The target is an archaeal aliphatic amidase, AmiE, and the binder is a miniprotein.

Target sequence: MRAALLQQTVLPCQDLKNLSQALYLASSALEMGAEILVYPELFLSGFCYEPKDRFWERGTRAFEELDPFRALAKDSDCLIIGSVRGGRSNLGFCLDRTGLKLRPKIHPFGEEKKHFDGGDSISPIATRWGRVGLEICYDLRFPEVARSLALQDADFLVTVAQFPAQREEQWRALSLARAIENQIPHLACNWAEGGGSMIISARGTVLAEAESGEEIIFGEVDLSERDQVRGEIPCFSDRRPEVY

Starting binder sequence: MKNPKKAARRVADQVMSFSELGYSYSEILEMIEAIEERTKGDEEYSKAFKEETEEALEEYRKQ

Modelled complex:
């Protein structure tokens, strides 16, 4: 499966500029043969606490700002992954021709706690491309999130983030660890200001890595590798949950 | 970009579709200008995008 991570610039409270940028990047990635498009955390609104956030308060349909992406998913038969604000929730999403599926960010960070509630459940999203284990930014720091997704048969992990540039080494180390310890691929998409988006194999091999700034990276995700790696080093059958 | 004219027309159609959701002329223009700034180094894309948006945007301004 060909994945594209869209390391987009995200401008807080500039929904129309962000949307315009997102549409450009999606069209570019599709013309390069991507089947899976991954955006950063809150790629349309940014972290905006102003009362004029129009997307989540407008229209006759929930998430009208995603209508162009619904059209892309249908016309190009692709999977689109990101997060969007719904009321007091930061909602990770998978969007394909069958519709929109949502999972909340579990761990709001810092000032986010004033504006967002944390989610209360963790589960993969079933898609034609596999079971997506979706986590959001600060969730990356909690190994319990990715492990819970892996124990529920996630085929690959996706992290969508606005992880800060000064934490680049931690971003890289944690993203690698989540793939290695769970023995599944990891698509770790950061925003342009943070950089370092990565496509990581089930073995922990970095297949593609972005620098800082706006960039699209591409990689081939091989889901058959999970069973091979788990056969060689059977971490999951060797677990002792009666002890932990 | 493999097919910049196709990509530009797709994006133009998507941007102009927001007129049906009640977005103002100035809001649609803001989106168009963001795309034009991003793509100004790609002459084939820029030309196709401008061709697809100019008439539709002018018709919307009259409303």
């Amino acid at each position: 499966m060909r994945a594209a991570l869209l390391q987009q610039t995200v401008l807080p409270c500039q929904d129309l500029k962000n949307l315009s940028q997102a549409l450009y990047l999606a069209s570019s990635a599709l013309e390069m043969g991507a089947e899976i498009l991954v955006y950063p955390e809150l790629f349309l609104s940014g972290f905006c606490y102003e009362p004029k956030d129009r997307f989540w308060e407008r229209g006759t349909r929930a998430f009208e700002e995603l209508d162009p992406f619904r059209a892309l998913a249908k016309d190009s038969d692709c999977l689109i992954i990101g997060s969007v604000r719904g009321g007091r929730s930061n909602l990770g999403f998978c969007l394909d021709r069958t519709g929109l599926k949502l999972r909340p960010k579990i761990h709001p960070f810092g000032e986010e706690k004033k504006h967002f509630d944390g989610g209360d459940s963790i589960s993969p999203i079933a898609t034609r491309w596999g079971r997506v284990g979706l986590e959001i930014c600060y969730d990356l720091r909690f190994p319990e999130v990715a492990r819970s997704l892996a124990l529920q048969d996630a085929d690959f992990l996706v992290t969508v983030a606005q992880f800060p540039a000064q934490r680049e080494e931690q971003w890289r180390a944690l993203s690698l660890a989540r793939a290695i310890e769970n023995q599944i691929p990891h698509l770790a998409c950061n925003w342009a200001e943070g950089g370092g988006s990565m496509i990581i194999s089930a073995r922990g091999t970095v297949l593609a890595e972005a620098e800082s700034g706006e960039e699209i990276i591409f990689g081939e995700v091989d889901l058959s590798e999970r069973d091979q790696v788990r056969g060689e080093i059977p971490c999951f059958s060797d677990r002792r949950p009666e002890v932990y | 970009m493999k097919n910049p004219k196709k990509a530009a027309r797709r994006v133009a159609d998507q941007v102009m579709s927001f007129s049906e959701l009640g977005y103002s002329y100035s809001e649609i223009l803001e989106m168009i200008e963001a795309i034009e700034e991003r793509t100004k180094g790609d002459e084939e894309y820029s030309k196709a995008f401008k061709e697809e948006t100019e008439e539709a945007l002018e018709e919307y301004r009259k409303q």

Every structure and outcome here is a computed view of the interface, and none comes from a laboratory measurement.

The first mutant carries S46V. Binder S46 lies in helix 3 and has no consistent contact with the target. Would this substitution hurt how the binder sticks?

Result: Yes, it is predicted to hurt, and the mutant has no reliable bound pose. The contacts do not explain the loss. Valine is branched at its beta carbon and fits helices rather poorly, so the cost may lie in the binder's own fold.

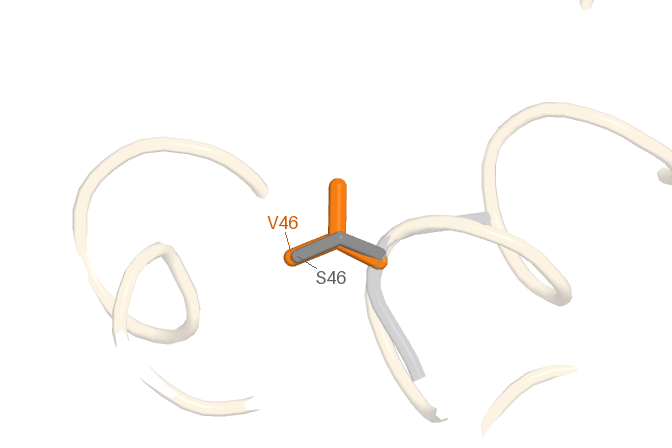
S46V, with no target residue near enough to draw; close-ups show the old side chain in gray, the new one in orange and target residues in blue. Dashes in these pictures mark polar contacts in a single prediction; some don't hold up in repeat predictions, and the text doesn't count them.

In helix 1, binder Q14 rests against target L23, P68 and L72 and hydrogen bonds to the backbone of P68. Should Q14N be considered a downgrade from the parent sequence, which is still the starting design?

Result: Yes, a predicted downgrade, with no dependable placement on the target. Asparagine keeps the amide but is one carbon shorter. It probably falls short of the backbone partner while bringing polar atoms against a greasy patch.

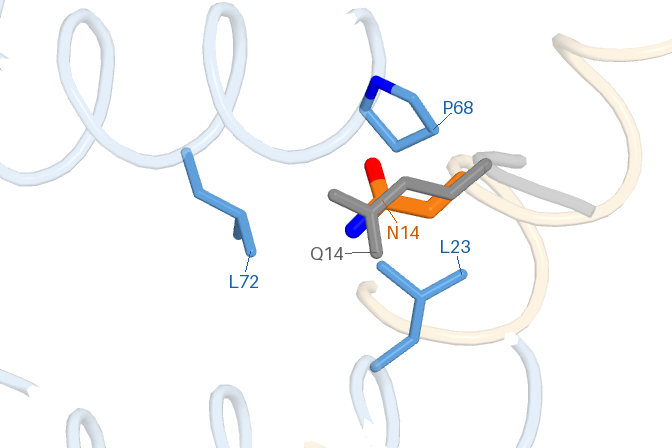
Q14N beside target L23, P68 and L72.

Binder A7, also in helix 1, only grazes target S27 and E31. Would A7G tighten or loosen the grip?

Result: Likely neither, according to the prediction, and the substitution is not kept. G7 still brushes S27, while binder M1 picks up target S27 and binder K2 meets target M32. The alanine methyl group seems to contribute little.

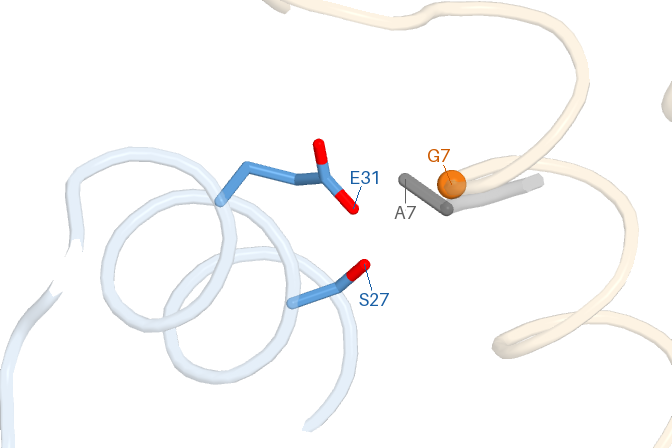
A7G near target S27 and E31.

Further along helix 1, binder F18 lies against target L19 and P68. Does F18Y raise, lower or preserve binding?

Result: It raises predicted binding by a large margin, and this mutant becomes the parent sequence. Y18 keeps the contacts with L19 and P68, adds packing against target E65 and hydrogen bonds to that residue's backbone. The likely advantage is that the ring still covers nonpolar surface while its new hydroxyl finds a polar partner.

Other contacts shift too. Binder Y23 trades target F55 and R58 for L19 and R54, and binder Q14 loses touch with target L72.

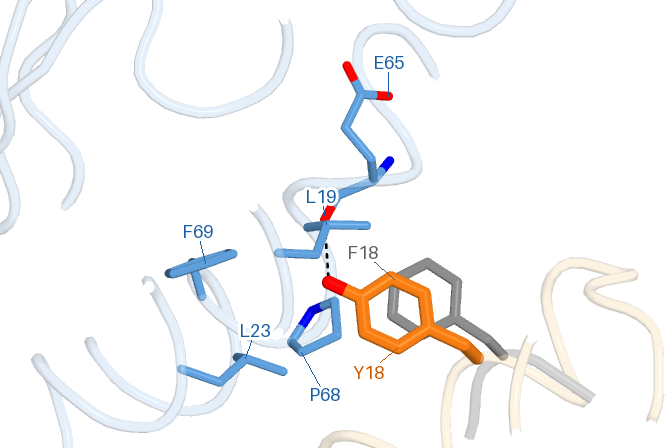
F18Y among target L19, L23, E65, P68 and F69.

In helix 2, binder I35 sits against target S20. What is the binding outcome of I35F?

Result: A large predicted reduction, and the mutant cannot be placed with confidence. Serine is small, so the binder probably approaches the target helix closely here, leaving too little room for a rigid aromatic ring.

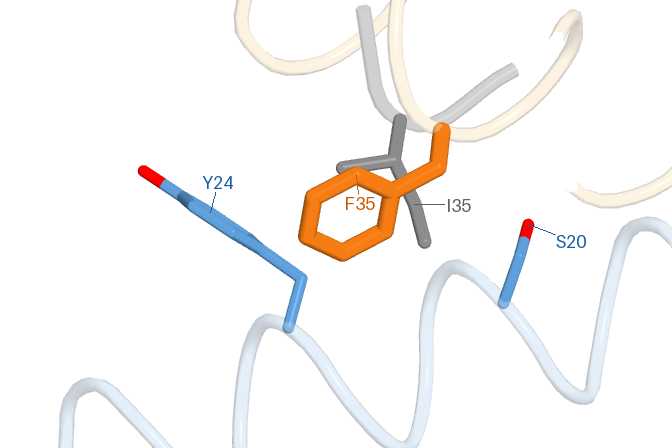
I35F with target S20 and Y24.

In the parent sequence, which now includes Y18, binder Q14 touches target L23 and P68. Does the Q14E mutant hold on to the target more tightly?

Result: Seemingly not; its modelled grip loosens greatly, and no trustworthy pose emerges. Glutamate has nearly the shape of glutamine, which points to charge as the problem. A carboxylate pressed against leucine and proline would give up water with no positive partner in return.

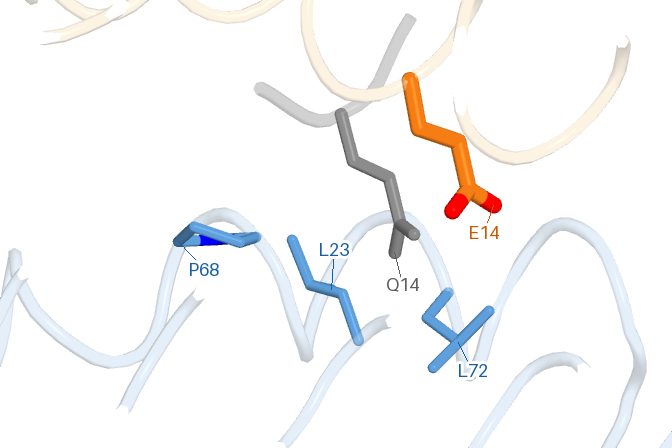
Q14E facing target L23, P68 and L72.

Binder Y23, in the loop between helices 1 and 2, contacts target L16, L19 and R54. Would Y23E hurt how the binder sticks?

Result: Yes, it is predicted to hurt badly, leaving the bound arrangement uncertain. Glutamate could in principle pair with R54, but it cannot cover the leucines as a ring does. That nonpolar cover appears to matter more than a complementary charge.

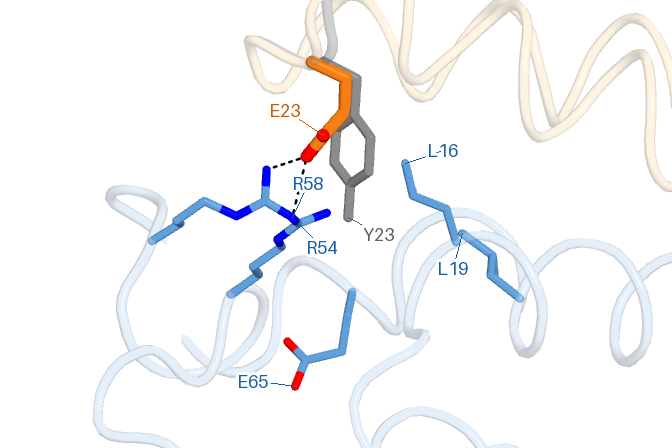
Y23E with target L16, L19, R54, R58 and E65.

Binder M31, in helix 2, nestles against target L16 and L19, and its backbone hydrogen bonds to target S20. Is M31L a downgrade from the parent sequence?

Result: Yes, a steep predicted downgrade, without a convincing pose. Both side chains are hydrophobic, so shape is the likelier cause. Methionine is slender and flexible, whereas the shorter, forked leucine may be unable to settle against the target's leucines.

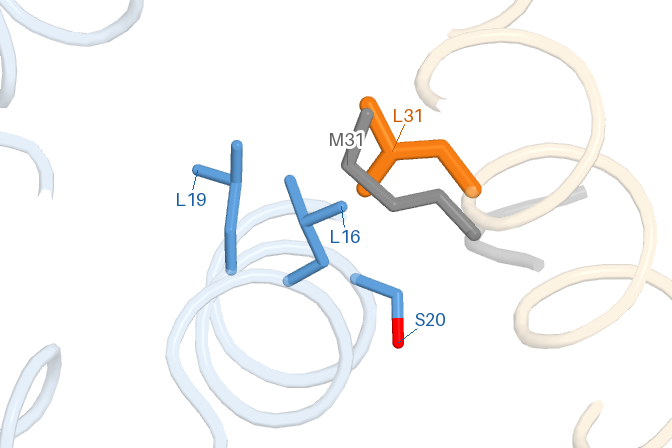
M31L next to target L16, L19 and S20.

The I35A mutant changes the helix 2 isoleucine that rests on target S20. Would it tighten or loosen the grip?

Result: It is expected to loosen it sharply, and no reliable complex is obtained. Alanine probably leaves a gap against the target or within the binder. Since phenylalanine also fares badly, this position seems to need a side chain of intermediate bulk.

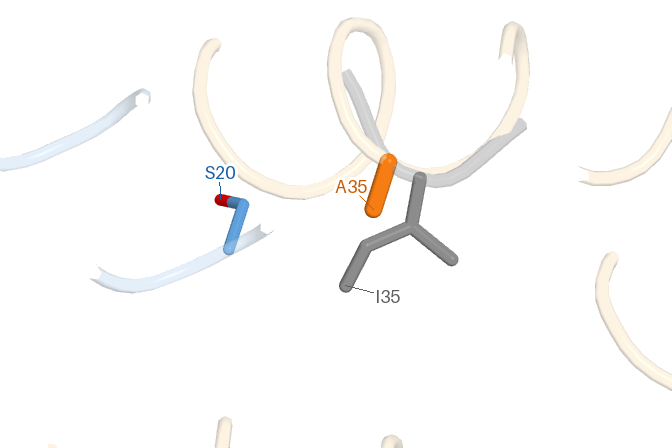
I35A overlaid on the earlier design's pose, beside target S20.

Binder Y18 packs against target L19, E65 and P68 and hydrogen bonds to the E65 backbone. Does Y18W raise, lower or preserve binding?

Result: It lowers predicted binding greatly, and the binder's position becomes unclear. Tryptophan is aromatic and can donate a hydrogen bond, but it is wider and its donor points elsewhere. The site apparently fits a single six-membered ring, preferably with a hydroxyl at the tip.

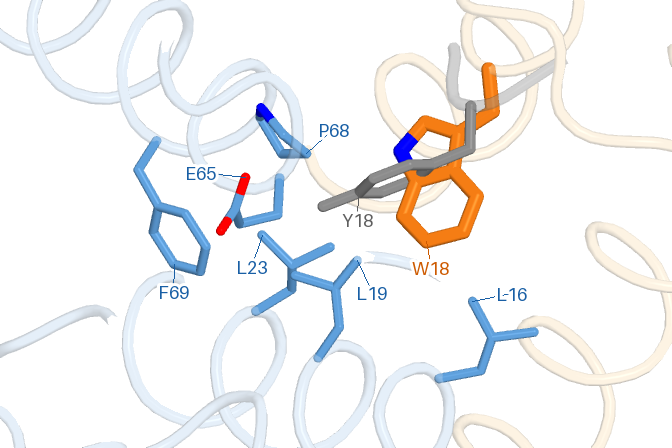
Y18W amid target L16, L19, L23, E65, P68 and F69.

Binder E30, in helix 2, leans on target L16. What is the binding outcome of E30W?

Result: A large reduction is predicted, with no well-defined pose. Placing a hydrophobic ring beside a leucine sounds reasonable, and the contacts do not reveal why it fares so poorly. Tryptophan may crowd the area around target L16, which binder Y23, E27 and M31 also use.

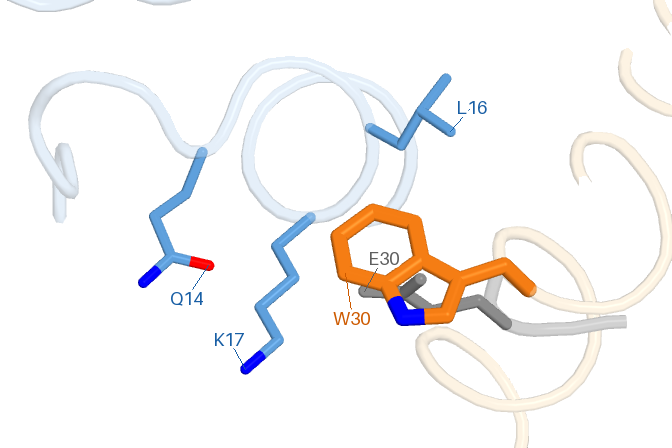
E30W near target Q14, L16 and K17.

Binder V15, in helix 1, makes only glancing contact with target L23. Does the V15A mutant hold on more tightly?

Result: Seemingly not; its computed grip is far looser, and it finds no dependable pose. Such a faint contact hardly accounts for so large a loss. Valine may instead brace the binder's helices against each other, keeping neighboring interface residues in place.

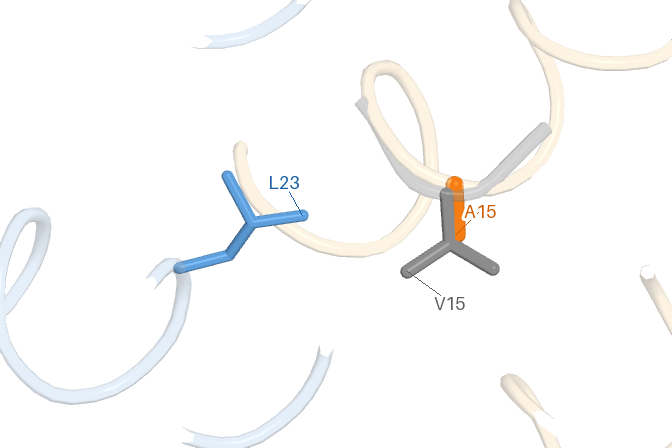
V15A beside target L23.

In helix 3, binder Y45 lies against target Y24. Would Y45P hurt how the binder sticks?

Result: Yes, it is predicted to hurt severely, and the mutant cannot be positioned reliably. Proline removes the aromatic contact and also lacks the backbone NH that a helix uses for hydrogen bonding. Either could be responsible, and this mutant does not separate them.

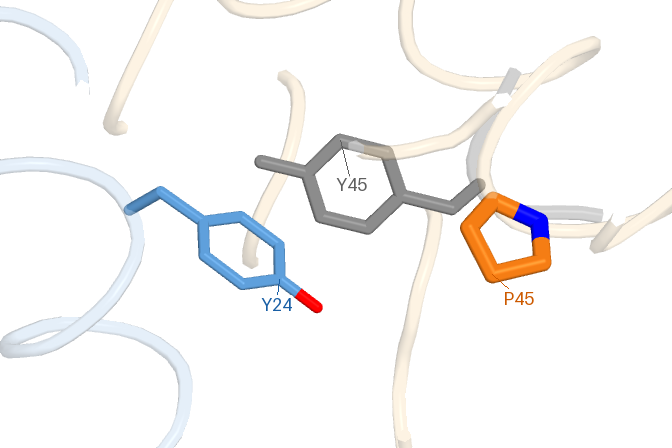
Y45P superimposed on the earlier design's pose, with target Y24.

The Q14L mutant replaces the helix 1 glutamine that touches target L23 and P68. Should it be considered a downgrade from the parent sequence?

Result: No, it is a predicted upgrade and becomes the new parent sequence, carrying both L14 and Y18. Leucine keeps the contacts with target L23 and P68 and regains L72. Nearby, binder R10 gains packing against target S27 and E31 and a hydrogen bond to the S27 backbone.

The surface facing binder position 14 is nonpolar, so a hydrocarbon side chain probably matches it better than an amide. That reading also fits the losses with the shorter, polar asparagine and the charged glutamate.

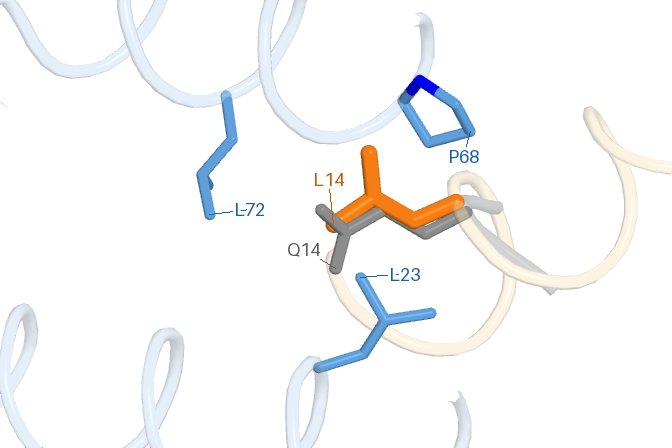
Q14L against target L23, P68 and L72.

Binder A34, in helix 2, just skims target S20. Would A34N tighten or loosen the grip?

Result: Likely neither; the prediction is about level, so alanine stays. N34 does pack against S20 and hydrogen bond to it. The new bond may merely replace bonds that both groups would otherwise make with water, giving little net gain.

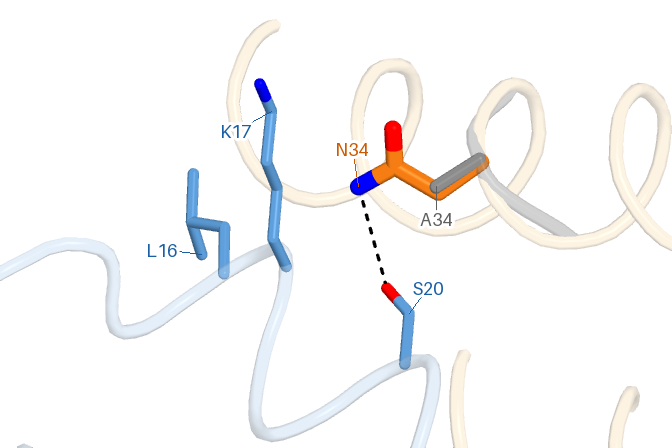
A34N with target L16, K17 and S20.

Binder M31 still contacts target L16 and L19, with its backbone bonded to target S20. Does M31I raise, lower or preserve binding?

Result: It lowers predicted binding substantially, and no credible pose remains. Isoleucine branches even nearer the backbone than leucine does. The poor showing of both suggests that this spot needs methionine's reach and unbranched shape as well as its hydrophobicity.

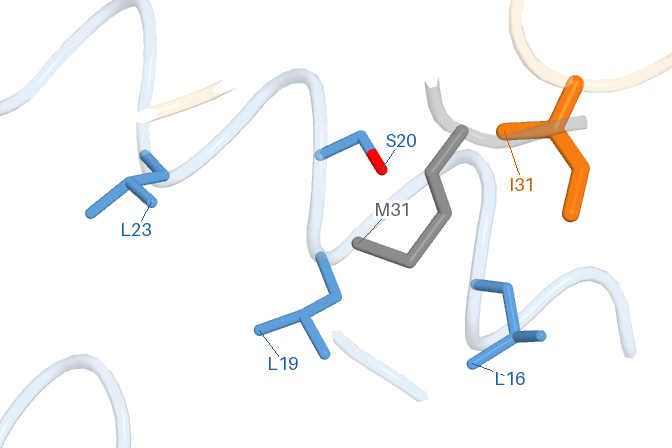
M31I among target L16, L19, S20 and L23.

Binder R38, in helix 2, lies along target Y24 and forms a salt bridge with E214 in a target loop. What is the binding outcome of R38I?

Result: No meaningful shift is predicted, and the substitution is not carried forward. I38 gives up the salt bridge but packs against target Q21 and Y24. Either the ion pair is worth little, as is common for exposed ones, or the added packing offsets its loss.

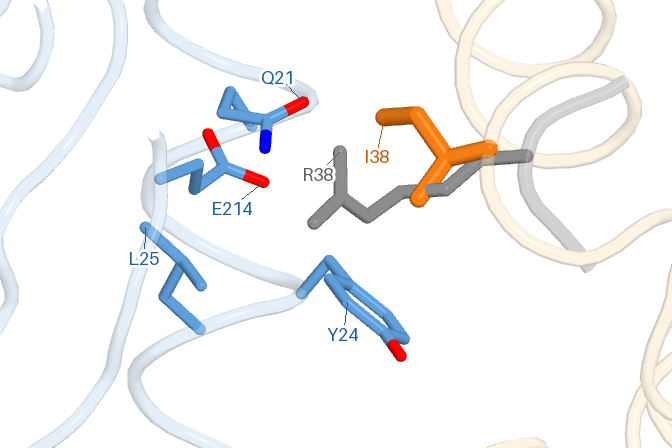
R38I near target Q21, Y24, L25 and E214.

The best design overall combines F18Y and Q14L. It has a confidently modelled interface and is predicted to bind far better than the starting design.

Final binder sequence: MKNPKKAARRVADLVMSYSELGYSYSEILEMIEAIEERTKGDEEYSKAFKEETEEALEEYRKQ

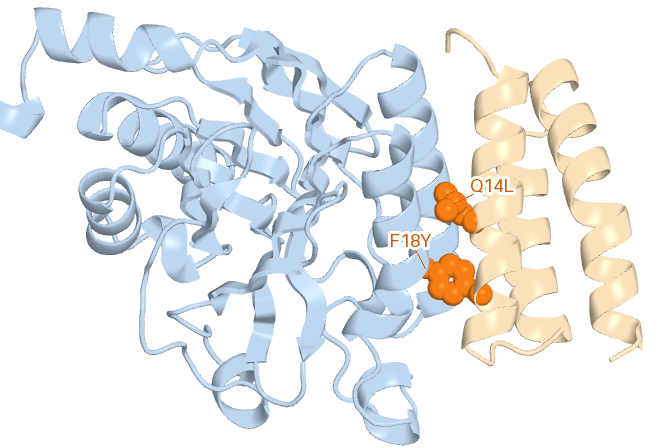
The whole final complex, with the target in pale blue, the binder in pale orange and the side chains that differ from the start as orange spheres.

The predictions favor a binder that closely covers the nonpolar surface formed by target L16, L19, L23, P68 and L72. In binder helix 1, this means leucine at position 14, facing target L23, P68 and L72, and tyrosine at 18, covering target L19 and P68 while bonding to the E65 backbone. Around target L16 and L19, they favor an aromatic ring at binder position 23 and a flexible methionine at 31. A medium-sized isoleucine at binder position 35 suits target S20. Binder V15, E30, Y45 and S46 are also best retained, although the reasons are less certain and may partly concern the fold.

Binder positions 7, 34 and 38 tolerate the substitutions tried, and neither adding a hydrogen bond to target S20 nor exchanging the E214 salt bridge for packing moves the predicted outcome much. The changes to avoid, on these predictions, are glutamate at binder positions 14 or 23, asparagine at 14, oversized rings at 18, 30 or 35, leucine or isoleucine at 31, trimming 15 or 35 to alanine, and proline at 45 or valine at 46 in helix 3.